Designing a minibinder against a bacterial nucleotidyltransferase domain-containing protein

Target: MSFTEAFRALNGLKRRKVIRDYVVIGAVAATNYMEPVFTEDIDVVILVDTDEEYRSTFTAISRQAEAQDGMHQVLGGVPVQLFPSTIMPLYRDTLEGARLVRLGNLRVKFASAEHLILLYLLAFRERDQLRVRFLLGDINEDRLQRLLERFDDEENTLAGRLQGLRGTSVPRESEMAPPQGEDEPLA

Starting binder, 64 residues: MALTPEERAELEEILAQMDPEDAEAVREIVATPLGNPRRMLNFLRRNPNSPGPTSAYIQSYRIR

In silico complex, binder last:
């Protein structure tokens, strides 16, 4: 079984302008980089600019979905969780940095391994930590560090979590007295 | 940014009226520095009894 009909339904919503854009995240996206894990659901970030737009978009999707299953919209026979891009800047960047993958005649955006790592470092449950360890086998280290610099908090929570999973602690450059005037990420 | 004691009290009043699973998720989210507790409180003020979109919003802080 594949999720093809769900992606066809999501692409249809985009074509009809019910949604502006979306990116696949979570366990389904992770299968591009690691052994498949069982999941019955699809997680997607949808592009919205405000929490109110999220609410109106959620309602518009509900009118076209096959059913609602709690918080999930059933599309193409699959429960889909809709994540608003407004939760934090990382969610929108996941869409902007997505990989476009061809699935037969469909084109679907999937989160990069590096973005997935940050998203799992945010959630940081025991299962998420295991997924980070697997994803680390298929990453560009410089891209990962640049994402941490852009999206970590001032306490370096995500970097600290990552170093704990690797078993070593390394100061970030932002924790040293950095030179002023270089291109620093905006919050 | 952490909620003030007054904001925390208001949040607990809201949580008492919602699905216990969602209420517990909110407590976990607002307890972390990476959560946005004031944004969460503002969202809940506007949507206290809207279980579909409200639950989906709350659960969007944690991917699966």
């Amino acid at each position: 079984m594949s999720f093809t009909e769900a992606f066809r339904a999501l692409n249809g919503l985009k074509r009809r302008k019910v949604i502006r854009d979306y990116v696949v995240i979570g366990a389904v996206a992770a299968t591009n980089y690691m052994e498949p894990v069982f999941t019955e659901d699809i997680d997607v970030v949808i592009l919205v600019d405000t929490d109110e737009e999220y609410r109106s978009t959620f309602t518009a999707i509900s009118r076209q979905a096959e059913a609602q299953d709690g918080m999930h919209q059933v599309l193409g026979g699959v429960p889909v969780q809709l994540f608003p891009s407004t939760i934090m800047p990382l969610y929108r960047d996941t869409l902007e940095g997505a990989r476009l993958v061809r699935l037969g005649n469909l084109r679907v955006k999937f989160a990069s391994a590096e973005h997935l790592i940050l998203l799992y470092l945010l959630a940081f449950r025991e299962r998420d930590q295991l997924r980070v360890r697997f994803l680390l086998g298929d990453i560009n280290e410089d891209r990962l560090q640049r994402l941490l610099e852009r999206f970590d908090d001032e306490e370096n929570t995500l970097a600290g979590r990552l170093q704990g999973l690797r078993g070593t602690s390394v100061p970030r450059e932002s924790e040293m007295a950095p030179p002023q005037g270089e291109d620093e990420p905006l919050a | 940014m952490a909620l003030t004691p007054e904001e925390r009290a208001e949040l607990e009043e809201i949580l008492a009226q919602m699905d216990p699973e969602d209420a517990e998720a909110v407590r976990e989210i607002v307890a972390t520095p990476l959560g946005n507790p004031r944004r969460m409180l503002n969202f809940l003020r506007r949507n206290p009894n809207s279980p579909g979109p409200t639950s989906a919003y709350i659960q969007s802080y944690r991917i699966r």

The site spans the target's helices, strands and loops. It includes aromatic residues (Tyr54, Phe58, Phe83), aliphatic ones (Ile25, Ile87, Leu119, Leu122, Leu158) and charged ones (Asp41, Asp43, Asp51, Arg55, Arg125). The binder meets it with the loop around Leu34, its third and fourth helices, and its C-terminal tail. Every structure and outcome here comes from computation, not from an assay.

1. Does L34F give the binder better predicted affinity than the starting design has? Yes, better affinity. The binder's loop residue Leu34 rests against the target's Leu122, Asp153, Thr157 and Leu158, and Phe34 keeps the same partners. The broader ring probably covers this partly nonpolar patch more fully. This mutant becomes the running best.

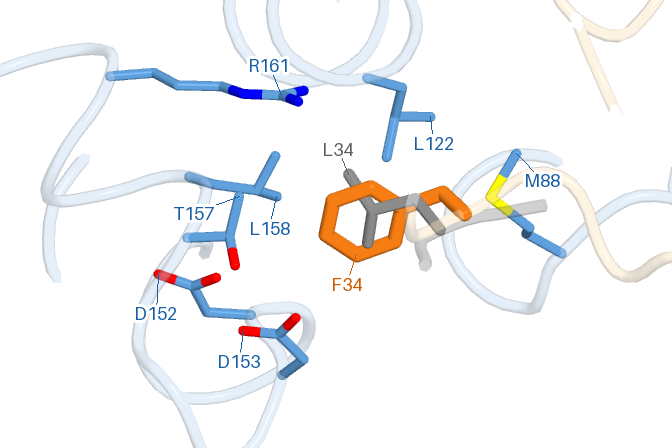
L34F near the target's Leu122, Asp153, Thr157 and Leu158, with the old side chain gray, the new one orange and target residues blue. In every panel, a dashed line is a polar contact in that particular model; some don't hold up in repeat predictions, and the text doesn't count them.

2. What would you expect A56L to do to binding? It is predicted to weaken it greatly. Ala56, in the binder's fourth helix, only grazes the target's Tyr54, Phe58, Met71, Gln81 and Leu82. With leucine there, no reliable bound arrangement emerges. What looks like room to fill may be too tight for a larger side chain, and Ala56 stays.

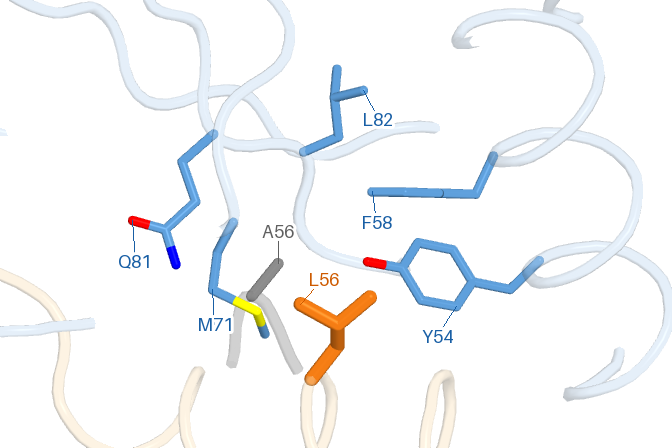
A56L beside the target's Tyr54, Phe58, Met71 and Leu82.

3. Do S55R and I63V together raise predicted binding? They do. In the fourth helix, the binder's Ser55 hardly reaches the target's Met71, whereas the long arginine lies against it. In the tail, Val63 keeps isoleucine's contacts with the target's Ile25 and Leu119 but gives up Phe83 and Tyr120. The target's own Arg55 also trades a hydrogen bond with the binder's Asn47 for a backbone one with Phe43. Either swap could account for the gain, and both join the running best.

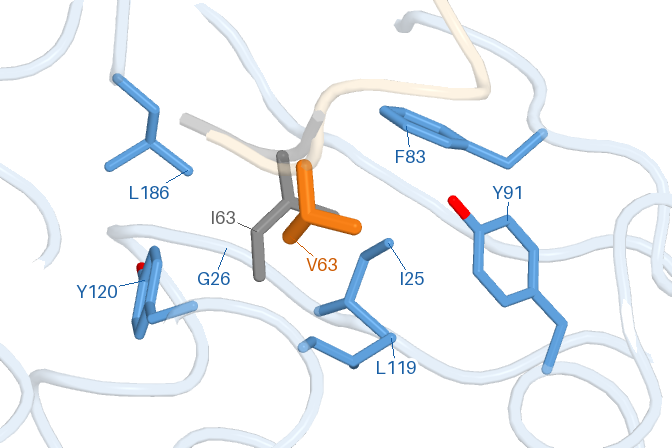
I63V among the target's Ile25, Phe83, Leu119 and Tyr120.

4. Does R64L improve on the running best's modelled affinity? No, it is about equal. In the running best, the binder's terminal Arg64 hydrogen-bonds through backbone atoms to the target's Ala27 and Tyr120. Leu64 merely brushes the target's Gly26, Phe83, Tyr120 and Arg131, and the binder's Val63 leaves the target's Ile25. The contacts do not explain why these losses cost so little. Arg64 is retained.

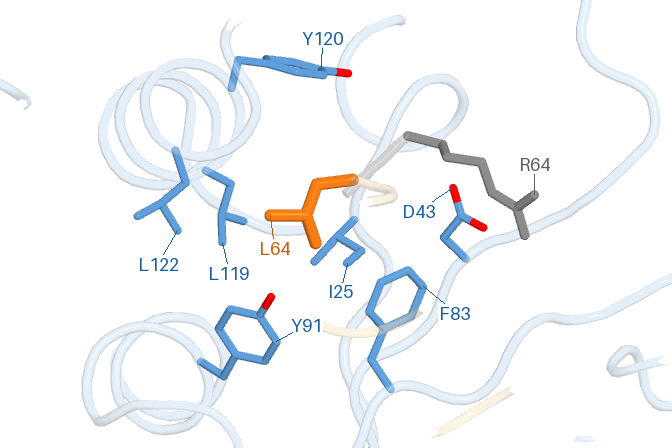
R64L with the target's Asp43, Phe83 and Tyr120.

5. What might V63L do to the strength of binding? It is expected to weaken it. The binder's Leu63 still touches the target's Ile25 and Leu119, and adds Tyr120 and a backbone hydrogen bond to Arg125. However, neighboring Arg64 loses its bonds to the target's Ala27 and Tyr120. Those also vanish in the previous mutant without a clear cost, so leucine's shape may itself sit less well here. Val63 stays.

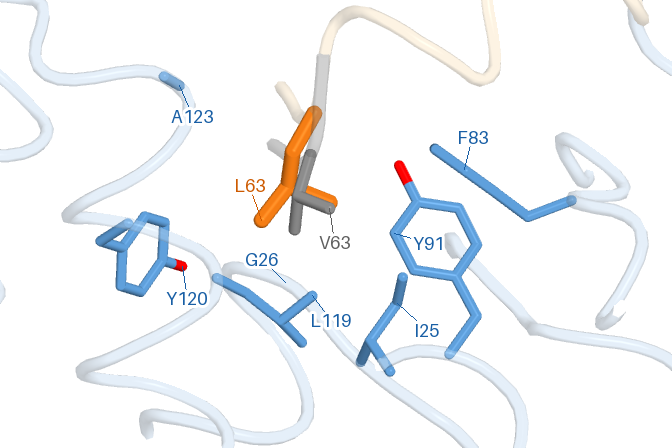
V63L near the target's Ile25, Leu119 and Tyr120.

6. Do F34I, P51K and R55S raise binding? They don't; the prediction falls sharply. The binder's Ile34 loses the target's Thr157, though it gains a backbone hydrogen bond to Asp153. Ser55 gives up arginine's packing on the target's Met71, while position 51 has no lasting contact as proline or lysine. Reduced packing at 34 and 55 is a plausible cause, but the swaps cannot be separated, and none is kept.

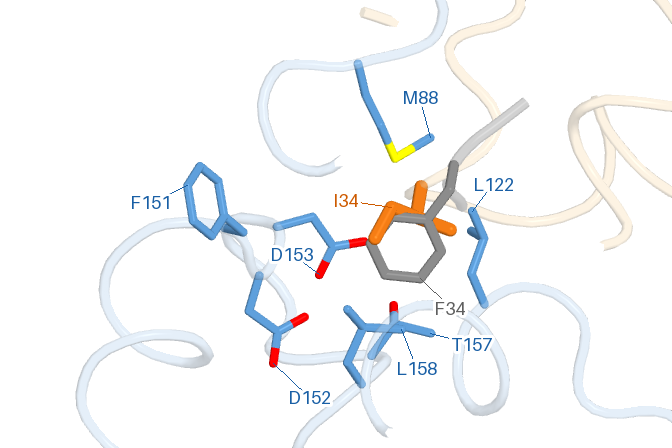
F34I against the target's Leu122, Asp153, Thr157 and Leu158.

7. Do P51R, P53A and A56Y give better predicted affinity than the running best has? No, far poorer affinity, and the model cannot place the binder with confidence. All lie in the fourth helix, where Pro53 and Ala56 rest on the target's Phe58 and Pro51 makes no steady contact. Tyrosine may crowd position 56, as leucine seems to, though the proline swaps could contribute. The mutant is dropped.

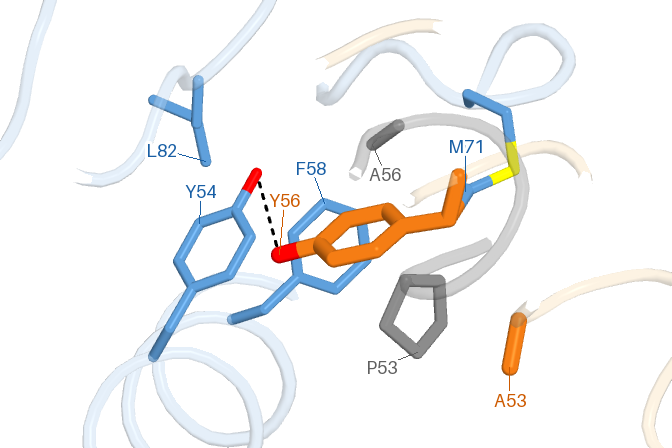
A56Y and P53A near the target's Tyr54, Phe58 and Met71.

8. What would you expect from P53A with R55K? Binding is predicted to weaken greatly, with no dependable complex. In the running best, the binder's Pro53 meets the target's Phe58, and its Arg55 meets Met71. Alanine offers less surface than proline, and lysine keeps the charge but lacks arginine's flat tip, so either could loosen the helix's hold. Neither is carried forward.

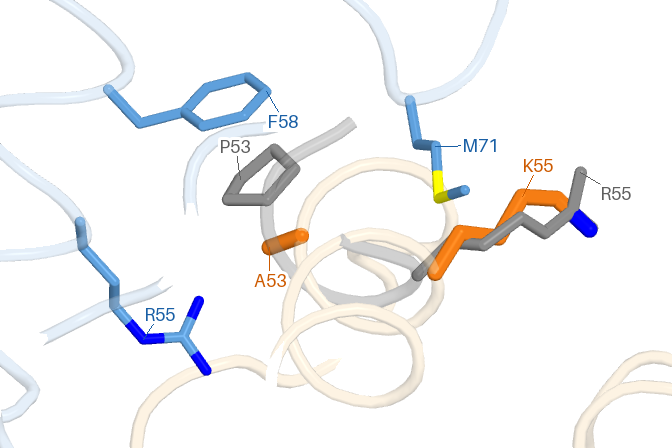
P53A and R55K by the target's Phe58 and Met71, with the mutant laid onto the earlier design's pose.

9. Do A56K and S60A raise modelled binding? They don't; they lower it steeply and leave the binder's placement uncertain. Ser60, in the fourth helix, normally hydrogen-bonds to the backbone of the target's Leu82, makes a backbone bond with Tyr91, and nestles against Phe83 and Ile87. Alanine removes its hydroxyl, while lysine puts bulk and charge beside the target's Phe58. Either could be costly, and the running best stands.

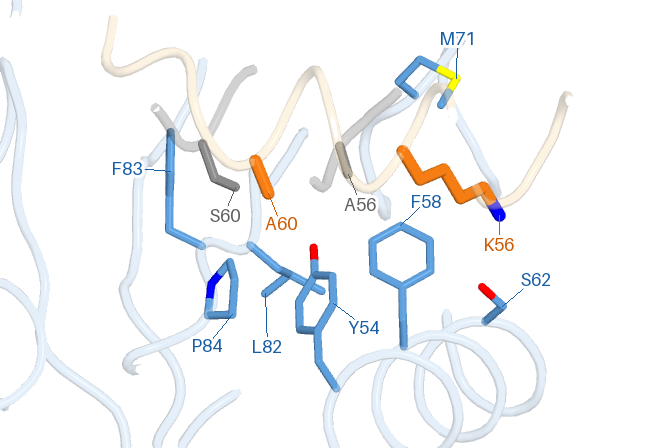
S60A and A56K near the target's Phe58, Leu82 and Phe83.

10. Do F43L, P53R and R64E give better computed affinity? No, much poorer affinity, without a trustworthy pose. Phe43, in the binder's third helix, lies against the target's Asp51 and Arg55, and leucine removes its ring. Arg53 would bring positive charge near that same target arginine, and Glu64 negative charge near the target's Asp41 and Asp43. Repulsion is a reasonable but unproven explanation. All are discarded.

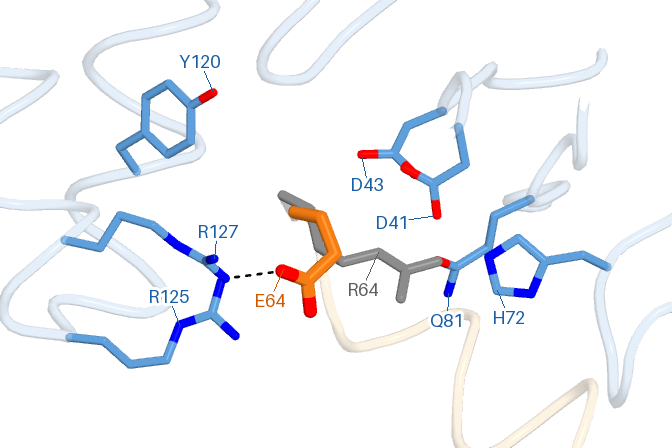
R64E near the target's Asp41, Asp43, Gln81 and Tyr120.

11. What should Y57V and Q59V do to binding? The prediction is a severe weakening, with no convincing docked structure. The binder's Tyr57 hydrogen-bonds to the target's Asp51 and packs against Tyr54, Pro84 and Ile87, while Gln59 lies on Met71. Valines probably fall short of these partners, and their branching close to the backbone may unsettle the fourth helix. Neither swap is kept.

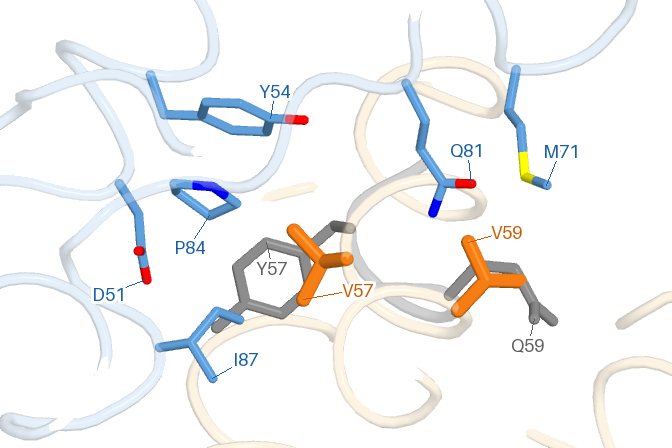
Y57V and Q59V with the target's Asp51, Tyr54, Met71, Pro84 and Ile87.

12. Do R39H and G52E raise predicted binding? They don't; it drops a long way, and the binder shifts. Arg39, in the third helix, forms a salt bridge with the target's Asp51 and a hydrogen bond to Thr86's backbone, whereas His39 only skims Ile87 and Met88. In the fourth helix, Gly52 barely meets the target, but Glu52 presses on its Tyr54 and Arg55. The binder's Phe34 leaves the target's Leu122, Asp153 and Thr157 for Phe124. The new contacts apparently cannot repay the displacement, and the mutant is set aside.

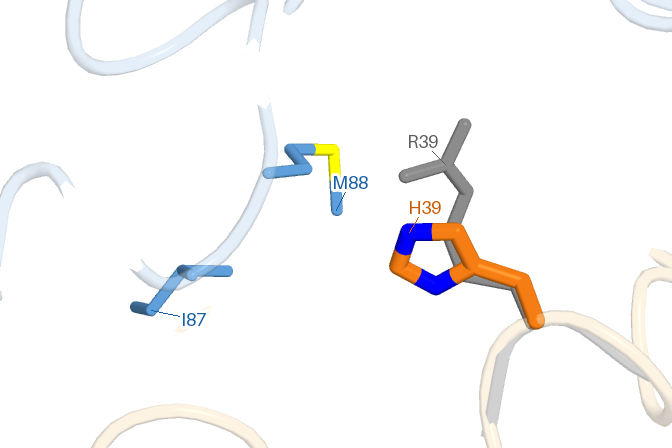
R39H near the target's Ile87 and Met88, with the old binder laid onto the new pose.

13. Do F34N and R62K give better predicted affinity than the running best has? No, far poorer affinity. The binder's small, polar Asn34 only grazes the target's Leu122 and Asp153, losing Thr157 and Leu158. In the tail, Arg62 lies against the target's like-charged Arg125, while Lys62 just brushes Phe83 and Tyr91. Losing the ring at 34 is the likelier cause, given the first mutant, though it is not isolated here. Both swaps are dropped.

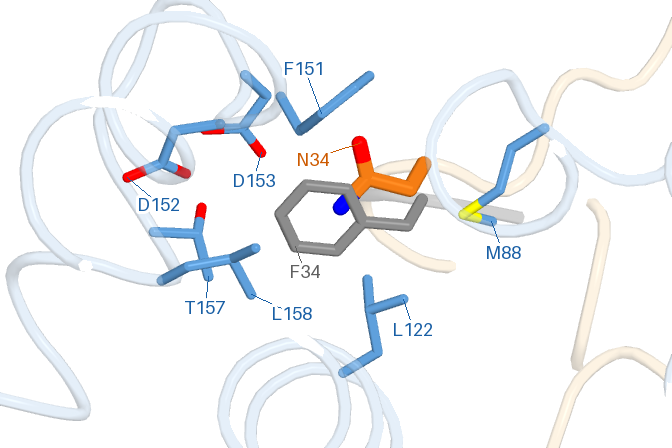
F34N beside the target's Leu122, Asp153, Thr157 and Leu158.

14. What would you expect F43L, Y57F and S60A to do? They are predicted to weaken binding greatly, and no credible pose results. Each looks conservative, yet together they remove the ring facing the target's Arg55 and the hydroxyls suited to bonding with its Asp51 and Leu82 backbone. Which loss matters most is unresolved, and the running best is unchanged.

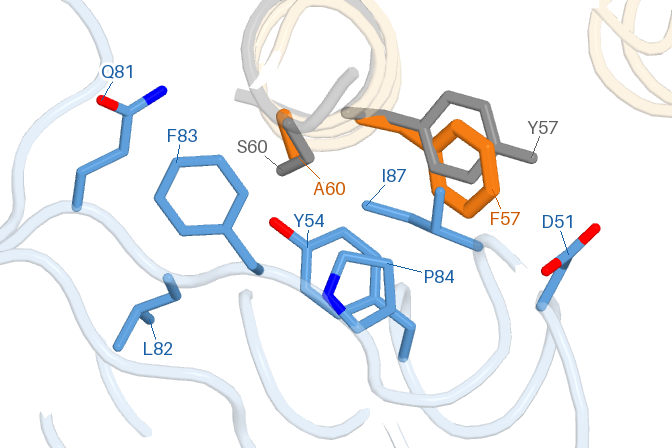
S60A and Y57F near the target's Asp51, Tyr54, Leu82 and Phe83.

15. Do F43L, R62P and V63I raise binding? They don't; the modelled binding falls heavily, and the pose is again unreliable. Isoleucine at 63, by the target's Ile25 and Leu119, is tolerated in the starting design, so suspicion falls more on the other swaps. Pro62 could constrain the tail beside the target's Arg125, and Leu43 again removes the ring by its Asp51 and Arg55. None is kept.

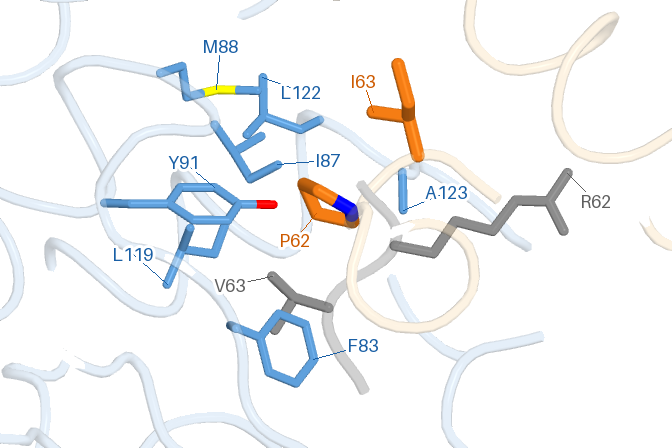
V63I and R62P near the target's Phe83, Tyr91 and Leu119, with the mutant laid onto the earlier design's pose.

16. Do N36S, R39K and P53F give better predicted affinity than the running best has? Yes, better affinity. The binder's loop position 36 makes no steady contact either way. Lys39 keeps the hydrogen bond to the target's Thr86 backbone and now touches Ile87, but loses the Asp51 salt bridge. Phe53 extends proline's contact with the target's Phe58 to Tyr54 and Arg55. Elsewhere, the binder's Asn47 and Gln59 gain hydrogen bonds to the target's Arg55 and Gln81, while Phe43 leaves that arginine and Tyr57 loses its bond to Asp51. Wider aromatic packing may drive the gain, but no swap is isolated. All are carried forward.

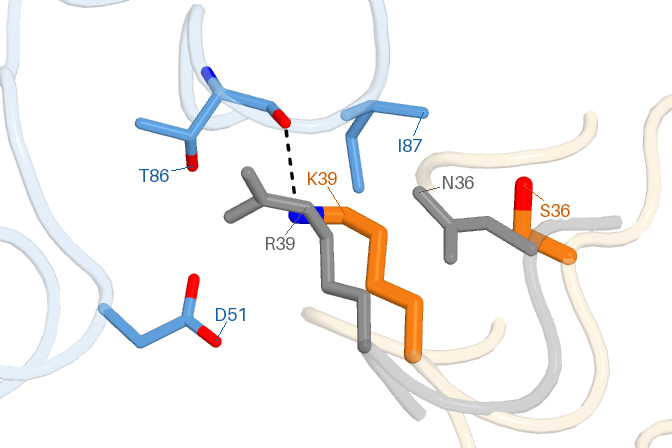
R39K and N36S with the target's Asp51, Thr86 and Ile87.

That mutant is the overall best. It carries L34F, N36S, R39K, P53F, S55R and I63V, has a confidently modelled interface, and is predicted to bind far better than the starting design.

Final binder: MALTPEERAELEEILAQMDPEDAEAVREIVATPFGSPRKMLNFLRRNPNSPGFTRAYIQSYRVR

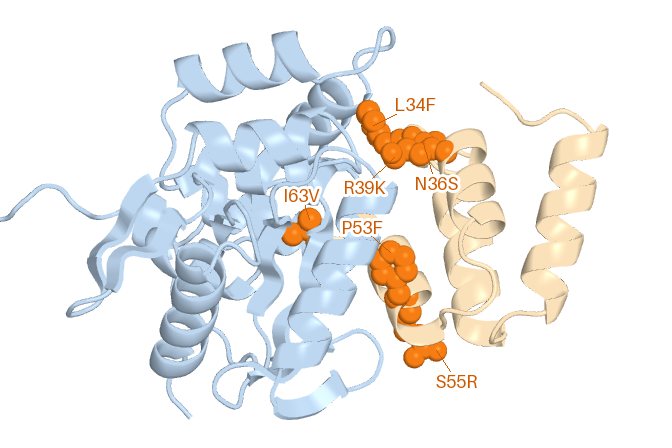
The whole final complex, with the target pale blue, the binder pale orange and side chains that differ from the start as orange spheres.

For this target, the predictions favor phenylalanine at binder position 34, against the target's Leu122 and Leu158, and a small residue at 56, against Phe58. Valine suits 63, by the target's Ile25 and Leu119, better than leucine does. These preferences have the support of single swaps.

Combined swaps suggest, less firmly, an aromatic ring at 53 for the target's Tyr54, Arg55 and Phe58, arginine at 55 for Met71, and a long, positively charged side chain at 39 for Thr86's backbone. They also favor keeping the binder's Phe43, Tyr57, Gln59 and Ser60. Arg64 forms salt bridges with the target's Asp41 and Asp43 in the final model, though leucine scores about equally in an earlier design. The predictions argue against bulk at 56 and, more tentatively, against a smaller or polar residue at 34, alanine at 53, or stripping rings and hydroxyls from the helical face.